# Designing a minibinder for archaeal phosphopantetheine adenylyltransferase

The target is an archaeal phosphopantetheine adenylyltransferase.

Target sequence: MSYRFRLVGVSGTFDRLHVGHKALIRKAFEVSERVMIGLTTSRMAQHKTLANKIEPYAMRKKKLESFLKQEGYLDRAEIISLDDPYGPAIMDAGLEALVATEETLPGVKKINIIRKEKGLPPLEIVLVPLIPAQDGQRISSTRIREGKINEQGNLLK

Starting binder: MTIEEILKHALDFMSANPIKDFEKFYKLFLEYMKSKGLEVENLAKVRKEVEKSFENFQVVHKMNDI

This is the structural model for those sequences.
Amino acid sequence: MSYRFRLVGVSGTFDRLHVGHKALIRKAFEVSERVMIGLTTSRMAQHKTLANKIEPYAMRKKKLESFLKQEGYLDRAEIISLDDPYGPAIMDAGLEALVATEETLPGVKKINIIRKEKGLPPLEIVLVPLIPAQDGQRISSTRIREGKINEQGNLLK
Amino acid sequence: MTIEEILKHALDFMSANPIKDFEKFYKLFLEYMKSKGLEVENLAKVRKEVEKSFENFQVVHKMNDI
């Protein structure tokens, strides 16, 4: 028995892939045999701050795949496009857990309410701590797109 | 058309249109449905269910902001 779960989900826009994203992804592959990675489409990414600076889906997917290959995860990954905020999380009975941070917990809790309404078992929550930037605030792709920090969380200028 | 079908259209419309105010969203959603020739009945029930869906969307889409 090498993994706690058979299938775990992690989702995001993963624009400007940074150490915080990588921590979530590494945790998913640490606890699960296979990982379903939800990657937002361009129209879903329009909901984010500085959406015009977000890289196209194909570029974000390519960079994500490069990271997965470097880590030896690629054969265990299924990348799916998210054209709504839920994807398979509210209907896939094989999904056992979601990777989350304290900031994303409200979304996971809402997903579990919807799953219960559909007669599905709740997803377990795999919690990952937020990674601070050099200034003590969390690393985020919004801050990278704003030019405030780099992908390692170091302050710019 | 069923409430389930209406909610699928509402989700698609929400996903394509980042509107944060429910009243503005709902007005535009009904116009969108009319423009597609899709008749919406039981407006009180539809509004309640679409509002619930809209509120869930506002919470859940943020988990994908990472």

Nothing here was measured: all structures and effects on binding are computed predictions.

## The surface around target R43 and H47

Round 1 mutates the binder with S15Y/H61Q. S15 makes a backbone hydrogen bond to target H47, while H61 rests against target H47 and P85. Predicted affinity is far lower. The model cannot place this variant reliably, leaving the cause unclear.

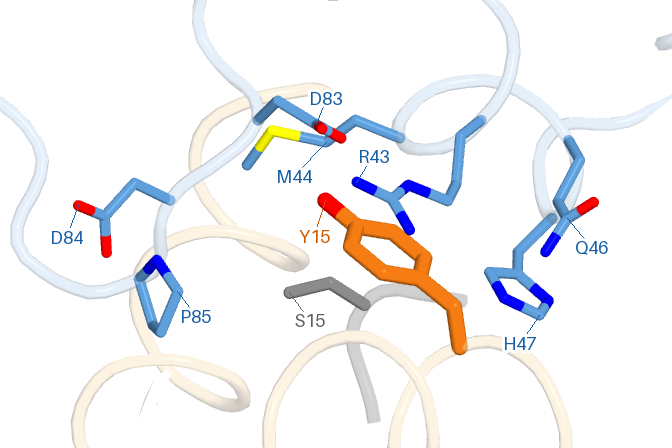
S15Y near target R43, H47 and D84, with the old side chain gray, the new one orange and target residues blue. Only one of the repeated predictions is pictured each time, with dashes for its possible hydrogen bonds; a bond that most other predictions lack is treated as absent in the text.

Round 2, M14S/H61S, replaces H61 again, along with M14, whose backbone bonds to target H47. Predicted binding is reduced. S14 keeps that bond, but S61 only grazes target M44 and P85, so lost packing is the likelier cause.

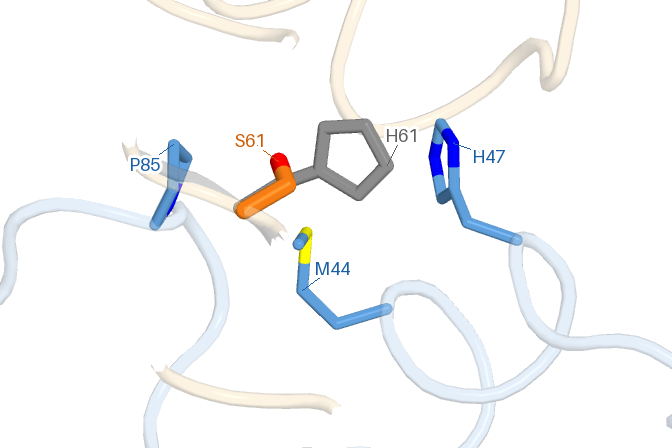
H61S beside target M44, H47 and P85.

In round 3, D12N/F57Y changes an aspartate salt-bridged to target R43 and a ring lying against target M44, H47 and P85. The pair is predicted to diminish binding sharply. N12 offers R43 only a neutral hydrogen bond, probably a poor substitute. Y57 gains a backbone bond to target Y86 but leaves M44, and several other contacts disappear.

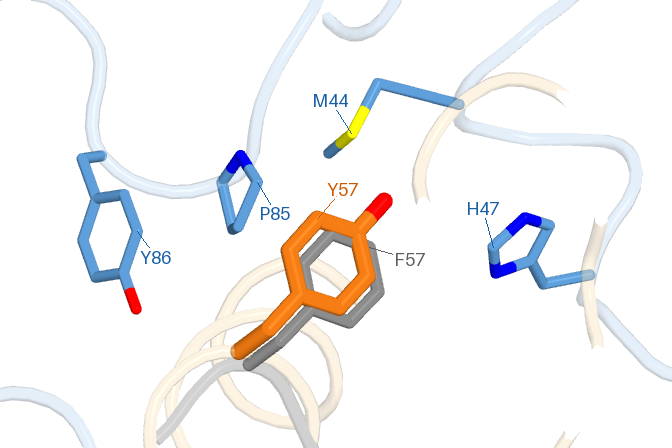
F57Y among target M44, H47, P85 and Y86.

Round 4 tries S15A/I66Y. S15 bonds to target H47; the terminal I66 pairs backbone to backbone with target T13 and F14 and touches L24. Predicted affinity is lower. A15 still contacts H47, but the binder sits differently, with Y66 against target H18, G20, H21 and L130. The ring may not fit the original site.

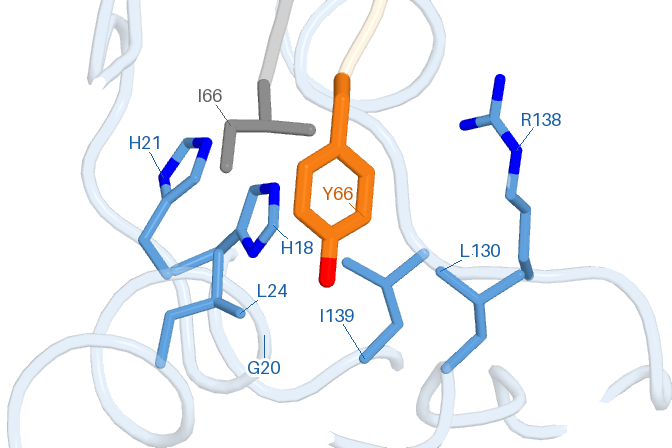
I66Y with target H18, G20, H21, L24 and L130.

Round 5, D12Q/S15M, revisits the links to target R43 and H47. Predicted binding is greatly reduced. M15 spreads over target R43 and D84, but Q12 scarcely reaches R43, and binder L11 leaves target D84 and Y86. The new packing apparently cannot offset these losses.

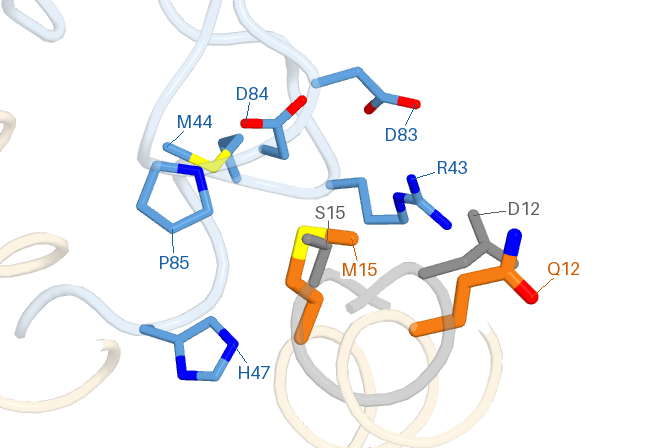
D12Q/S15M near target R43, H47 and D84.

## Binder helices 1 and 3

Round 6 brings N56F/F57I to helix 3, where N56 touches target K110 and F57 covers target M44, H47 and P85. Predicted affinity is much lower. With no dependable placement, neither mutation can be singled out.

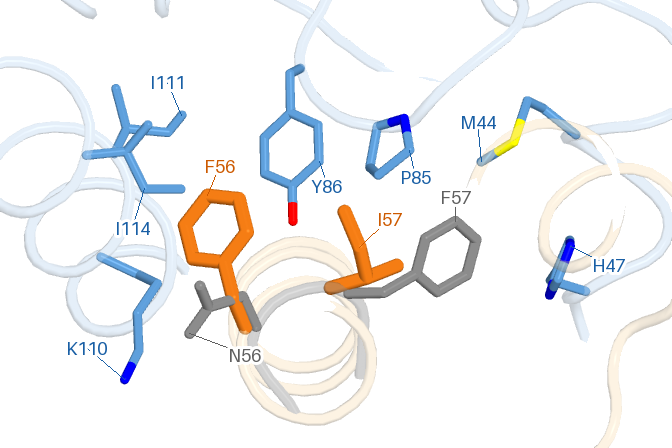
N56F/F57I laid onto the earlier pose, near target P85, Y86 and K110.

Round 7 is M14H/N64S. M14 bonds to target H47, and N64 hydrogen-bonds to target S11, T13 and P85 while touching T40. This is predicted to diminish binding severely. The pose is uncertain, though serine may be too small for the pocket N64 occupies.

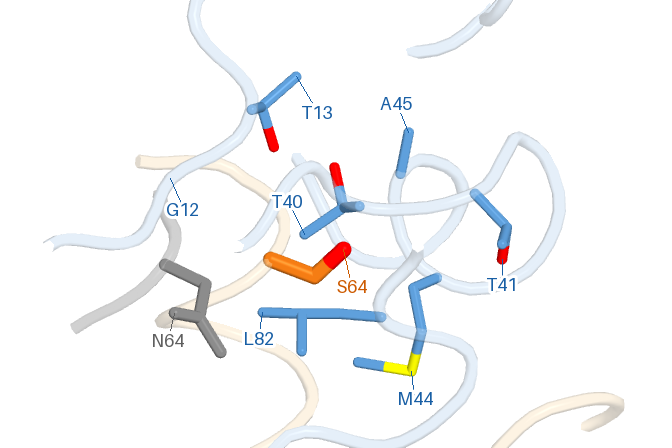
N64S laid onto the earlier pose, near target T13, T40 and L82.

Round 8, L11V/D12E, alters the leucine against target D84 and Y86 and the aspartate paired with target R43. Predicted binding is heavily reduced, and no trustworthy pose emerges. Since glutamate keeps the charge, side-chain length may matter at either position.

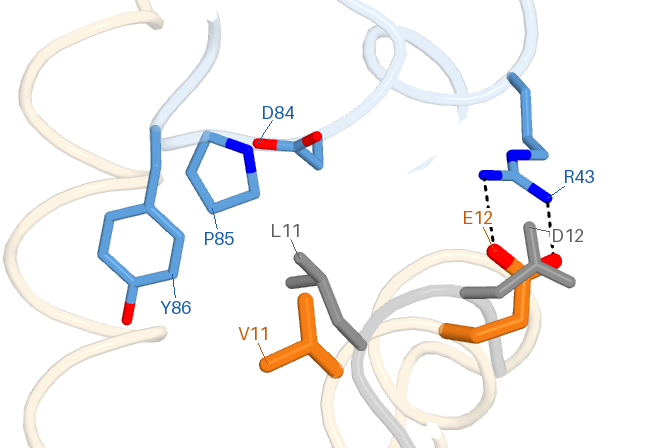
L11V/D12E facing target R43, D84 and Y86.

In round 9, S15V/A16D replaces the serine bonded to target H47 and an alanine touching target R43. The pair is predicted to boost binding and becomes the working design. V15 nestles against target R43 and M44. D16 joins binder D12 in salt-bridging R43 and makes a backbone bond to H47, which binder M14 and F57 no longer contact. Extra negative charge beside a compact nonpolar group plausibly suits the arginine, though the two contributions cannot be separated.

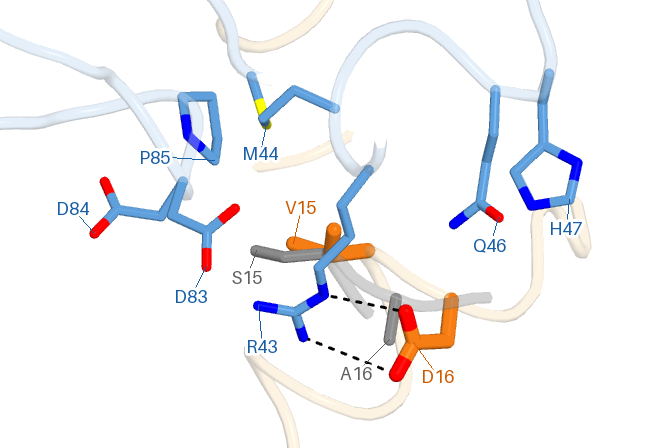
S15V/A16D around target R43, M44 and H47.

Round 10 adds S53N/N64H. S53 just brushes target Y86, while N64 keeps its hydrogen bonds and lies against target T40 and M44. Predicted affinity is far lower than the working design's. The binder's position is unresolved; a rigid polar ring may fit the pocket badly.

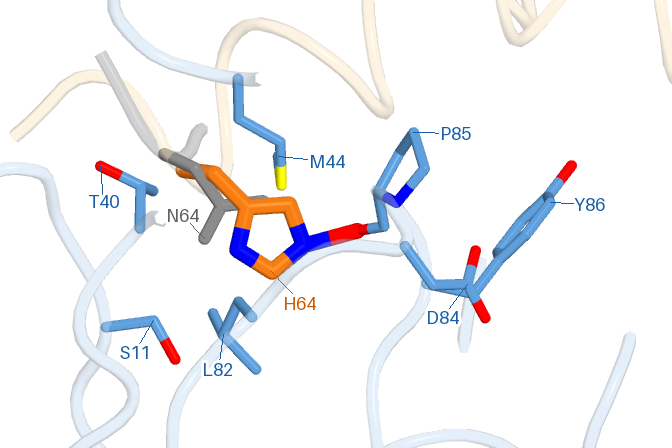
N64H near target S11, T40, M44 and L82.

Round 11, D12I/P18H, changes a salt-bridge partner of target R43 and the proline against target H47. Predicted binding is strongly reduced. Binder H18 keeps the H47 contact, but I12 hardly meets R43, suggesting that D16 cannot cover for D12.

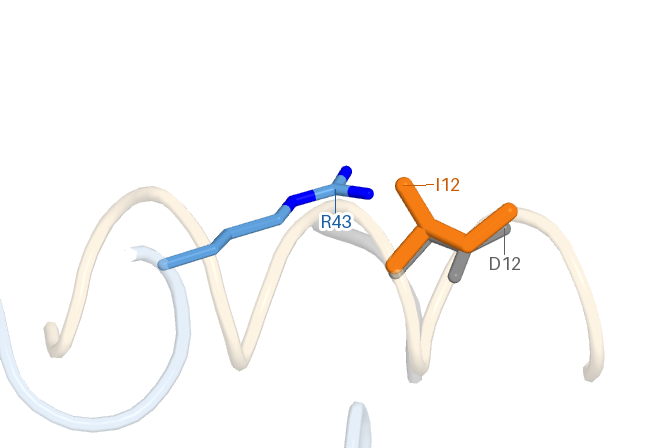
D12I opposite target R43.

## The binder's C-terminal segment and its flanking contacts

Round 12 makes M63L/I66N. M63 lies against target T104, G107 and I111; I66 pairs with the target T13 and F14 backbone and now touches T104. Predicted affinity is much lower. The pairing survives and both new residues bond to target S11, but both leave T104, and binder F57 loses a backbone bond to target Y86. Nonpolar cover near T104 may be worth more than the added bonds.

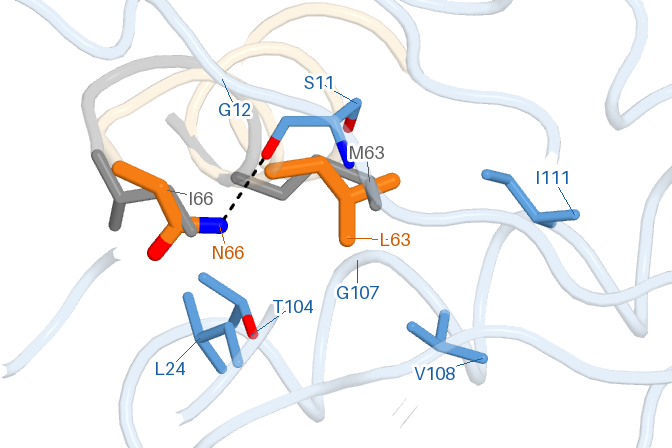
M63L/I66N near target S11, L24, T104 and I111.

Round 13, V59M/D65M, replaces a valine on target P106 and an aspartate salt-bridged to target K48. These mutations are predicted to diminish binding markedly. M59 stays on P106, and M65 touches target M44 and K48 but cannot pair charges. That probably matters, as may binder D16 and H61 losing target H47 and P85, respectively.

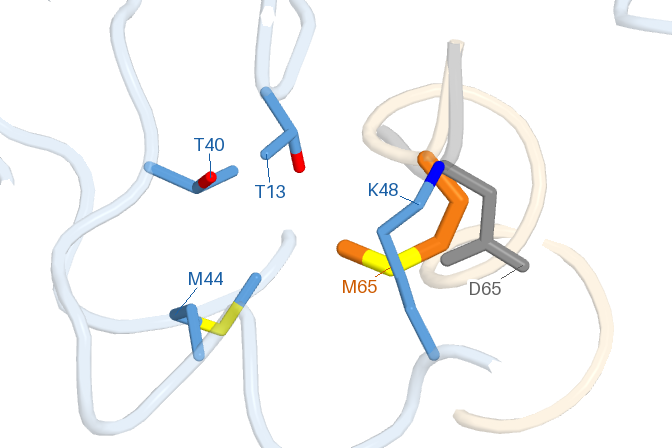
D65M beside target M44 and K48.

Round 14 tests V59E/H61V, at residues touching target P106 and P85, respectively. Predicted binding is greatly reduced. E59 reaches target K110 without forming a salt bridge, V61 contacts target H47 and P85, and helix 1 rearranges its backbone bonds. These contacts do not clearly explain the drop.

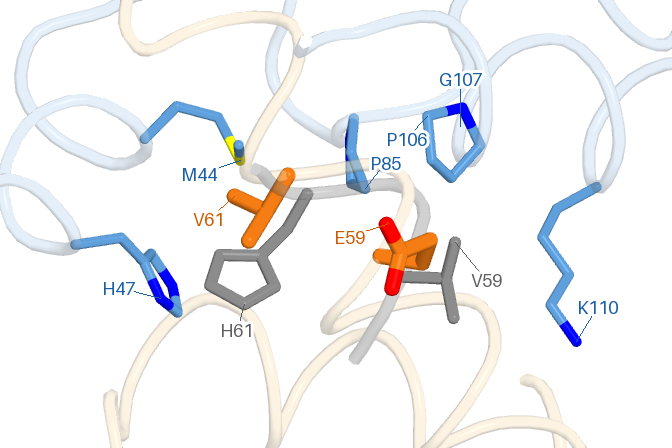
V59E/H61V near target H47, P85, P106 and K110.

In round 15, P18G/K52Q removes the proline against target H47 and a lysine salt-bridged to target E117. Predicted binding is essentially unchanged, and the working design stays. G18 only skims H47 and Q52 has no lasting partner, so both original contacts look dispensable.

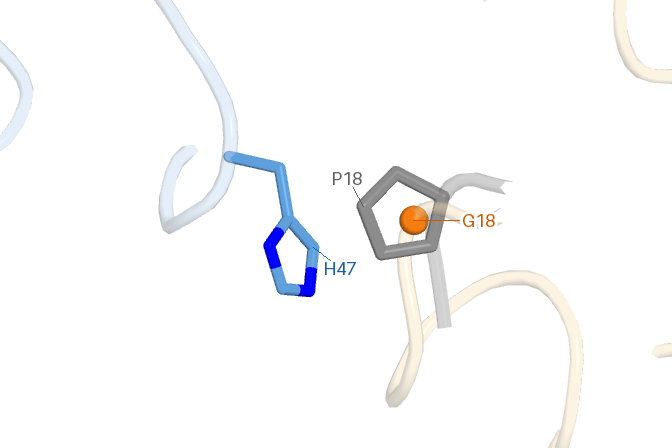
P18G beside target H47.

Round 16, K52Y/N64L, replaces that same lysine and the asparagine bonded to target S11, T13 and P85. Predicted affinity is higher, and both mutations enter the working design. Y52 lies against target E117 and hydrogen-bonds to it. L64 fits among target S11, T40, L82 and P85, keeping the backbone bonds to T13 and adding one to target K48. Leucine, shaped much like asparagine, may fill this partly nonpolar pocket better than serine or histidine, although Y52 could share the credit.

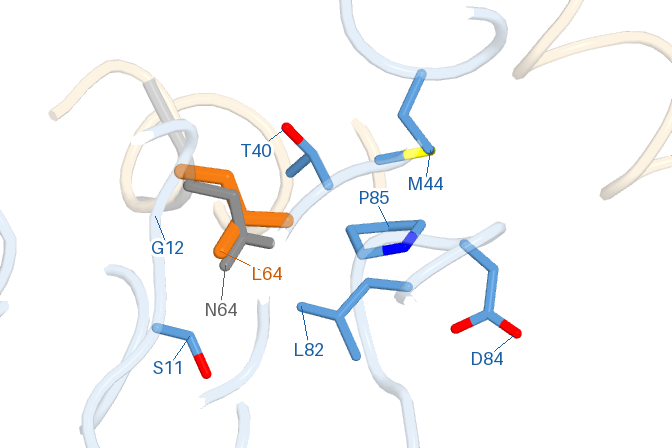
N64L among target S11, T40, L82 and P85.

Round 17 is L43E/M63I. Binder L43 has no persistent target contact, while M63 covers target T104, G107 and I111. Predicted binding is reduced. E43 also stays clear of the target, I63 makes only glancing contacts, and binder L64 and I66 lose their backbone pairing with target T13. As with leucine earlier, a branched side chain may lack methionine's reach.

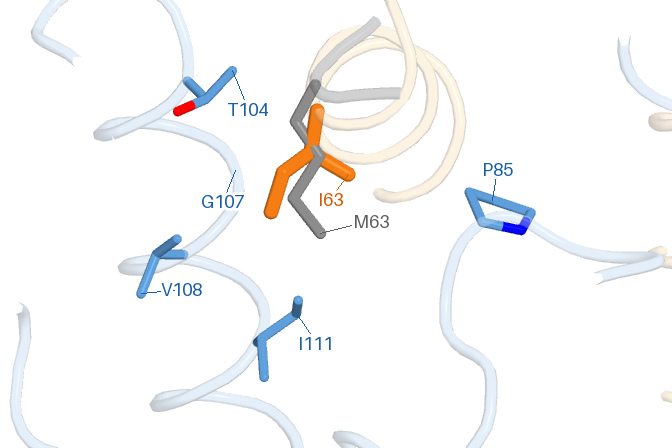
M63I near target T104, G107 and I111.

## What the target wants from a binder

The best design comes from round 16 and carries S15V/A16D/K52Y/N64L. Its modelled interface is confident, and its predicted affinity is far higher than the starting binder's.

Final binder: MTIEEILKHALDFMVDNPIKDFEKFYKLFLEYMKSKGLEVENLAKVRKEVEYSFENFQVVHKMLDI

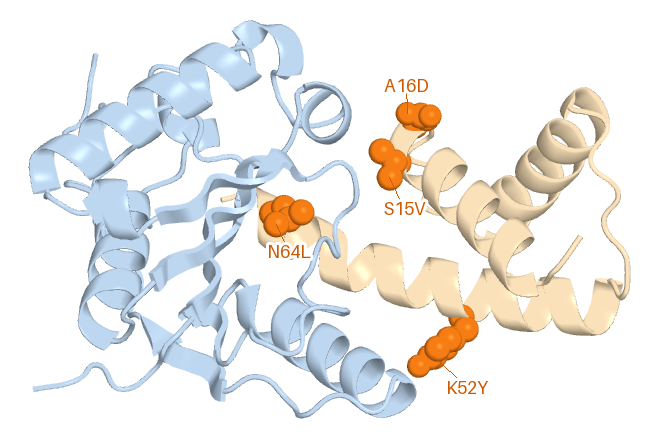
The final complex, with the target pale blue, the binder pale orange and the mutated side chains as orange spheres.

Every round changed two residues, so single-position preferences are inferences. On helix 1, the predictions favor aspartates at 12 and 16 for target R43, a compact nonpolar V15 beside them, and L11 against target D84 and Y86.

Further along the binder, they favor F57, V60 and H61 around target P85, V59 on target P106, a long, flexible M63 reaching target T104 and I111, and leucine at 64 in the pocket by target T40 and L82. Acidic D65 suits target K48, while the backbones of L64 and I66 hold the target's T13–F14 loop. Positions 18 and 52 appear more tolerant, with tyrosine at 52 suiting target E117.

The predictions argue against replacing D12 or H61, bulky residues at 15, branching at 63, serine or histidine at 64, removing the charge at 65, and tyrosine or asparagine at 66.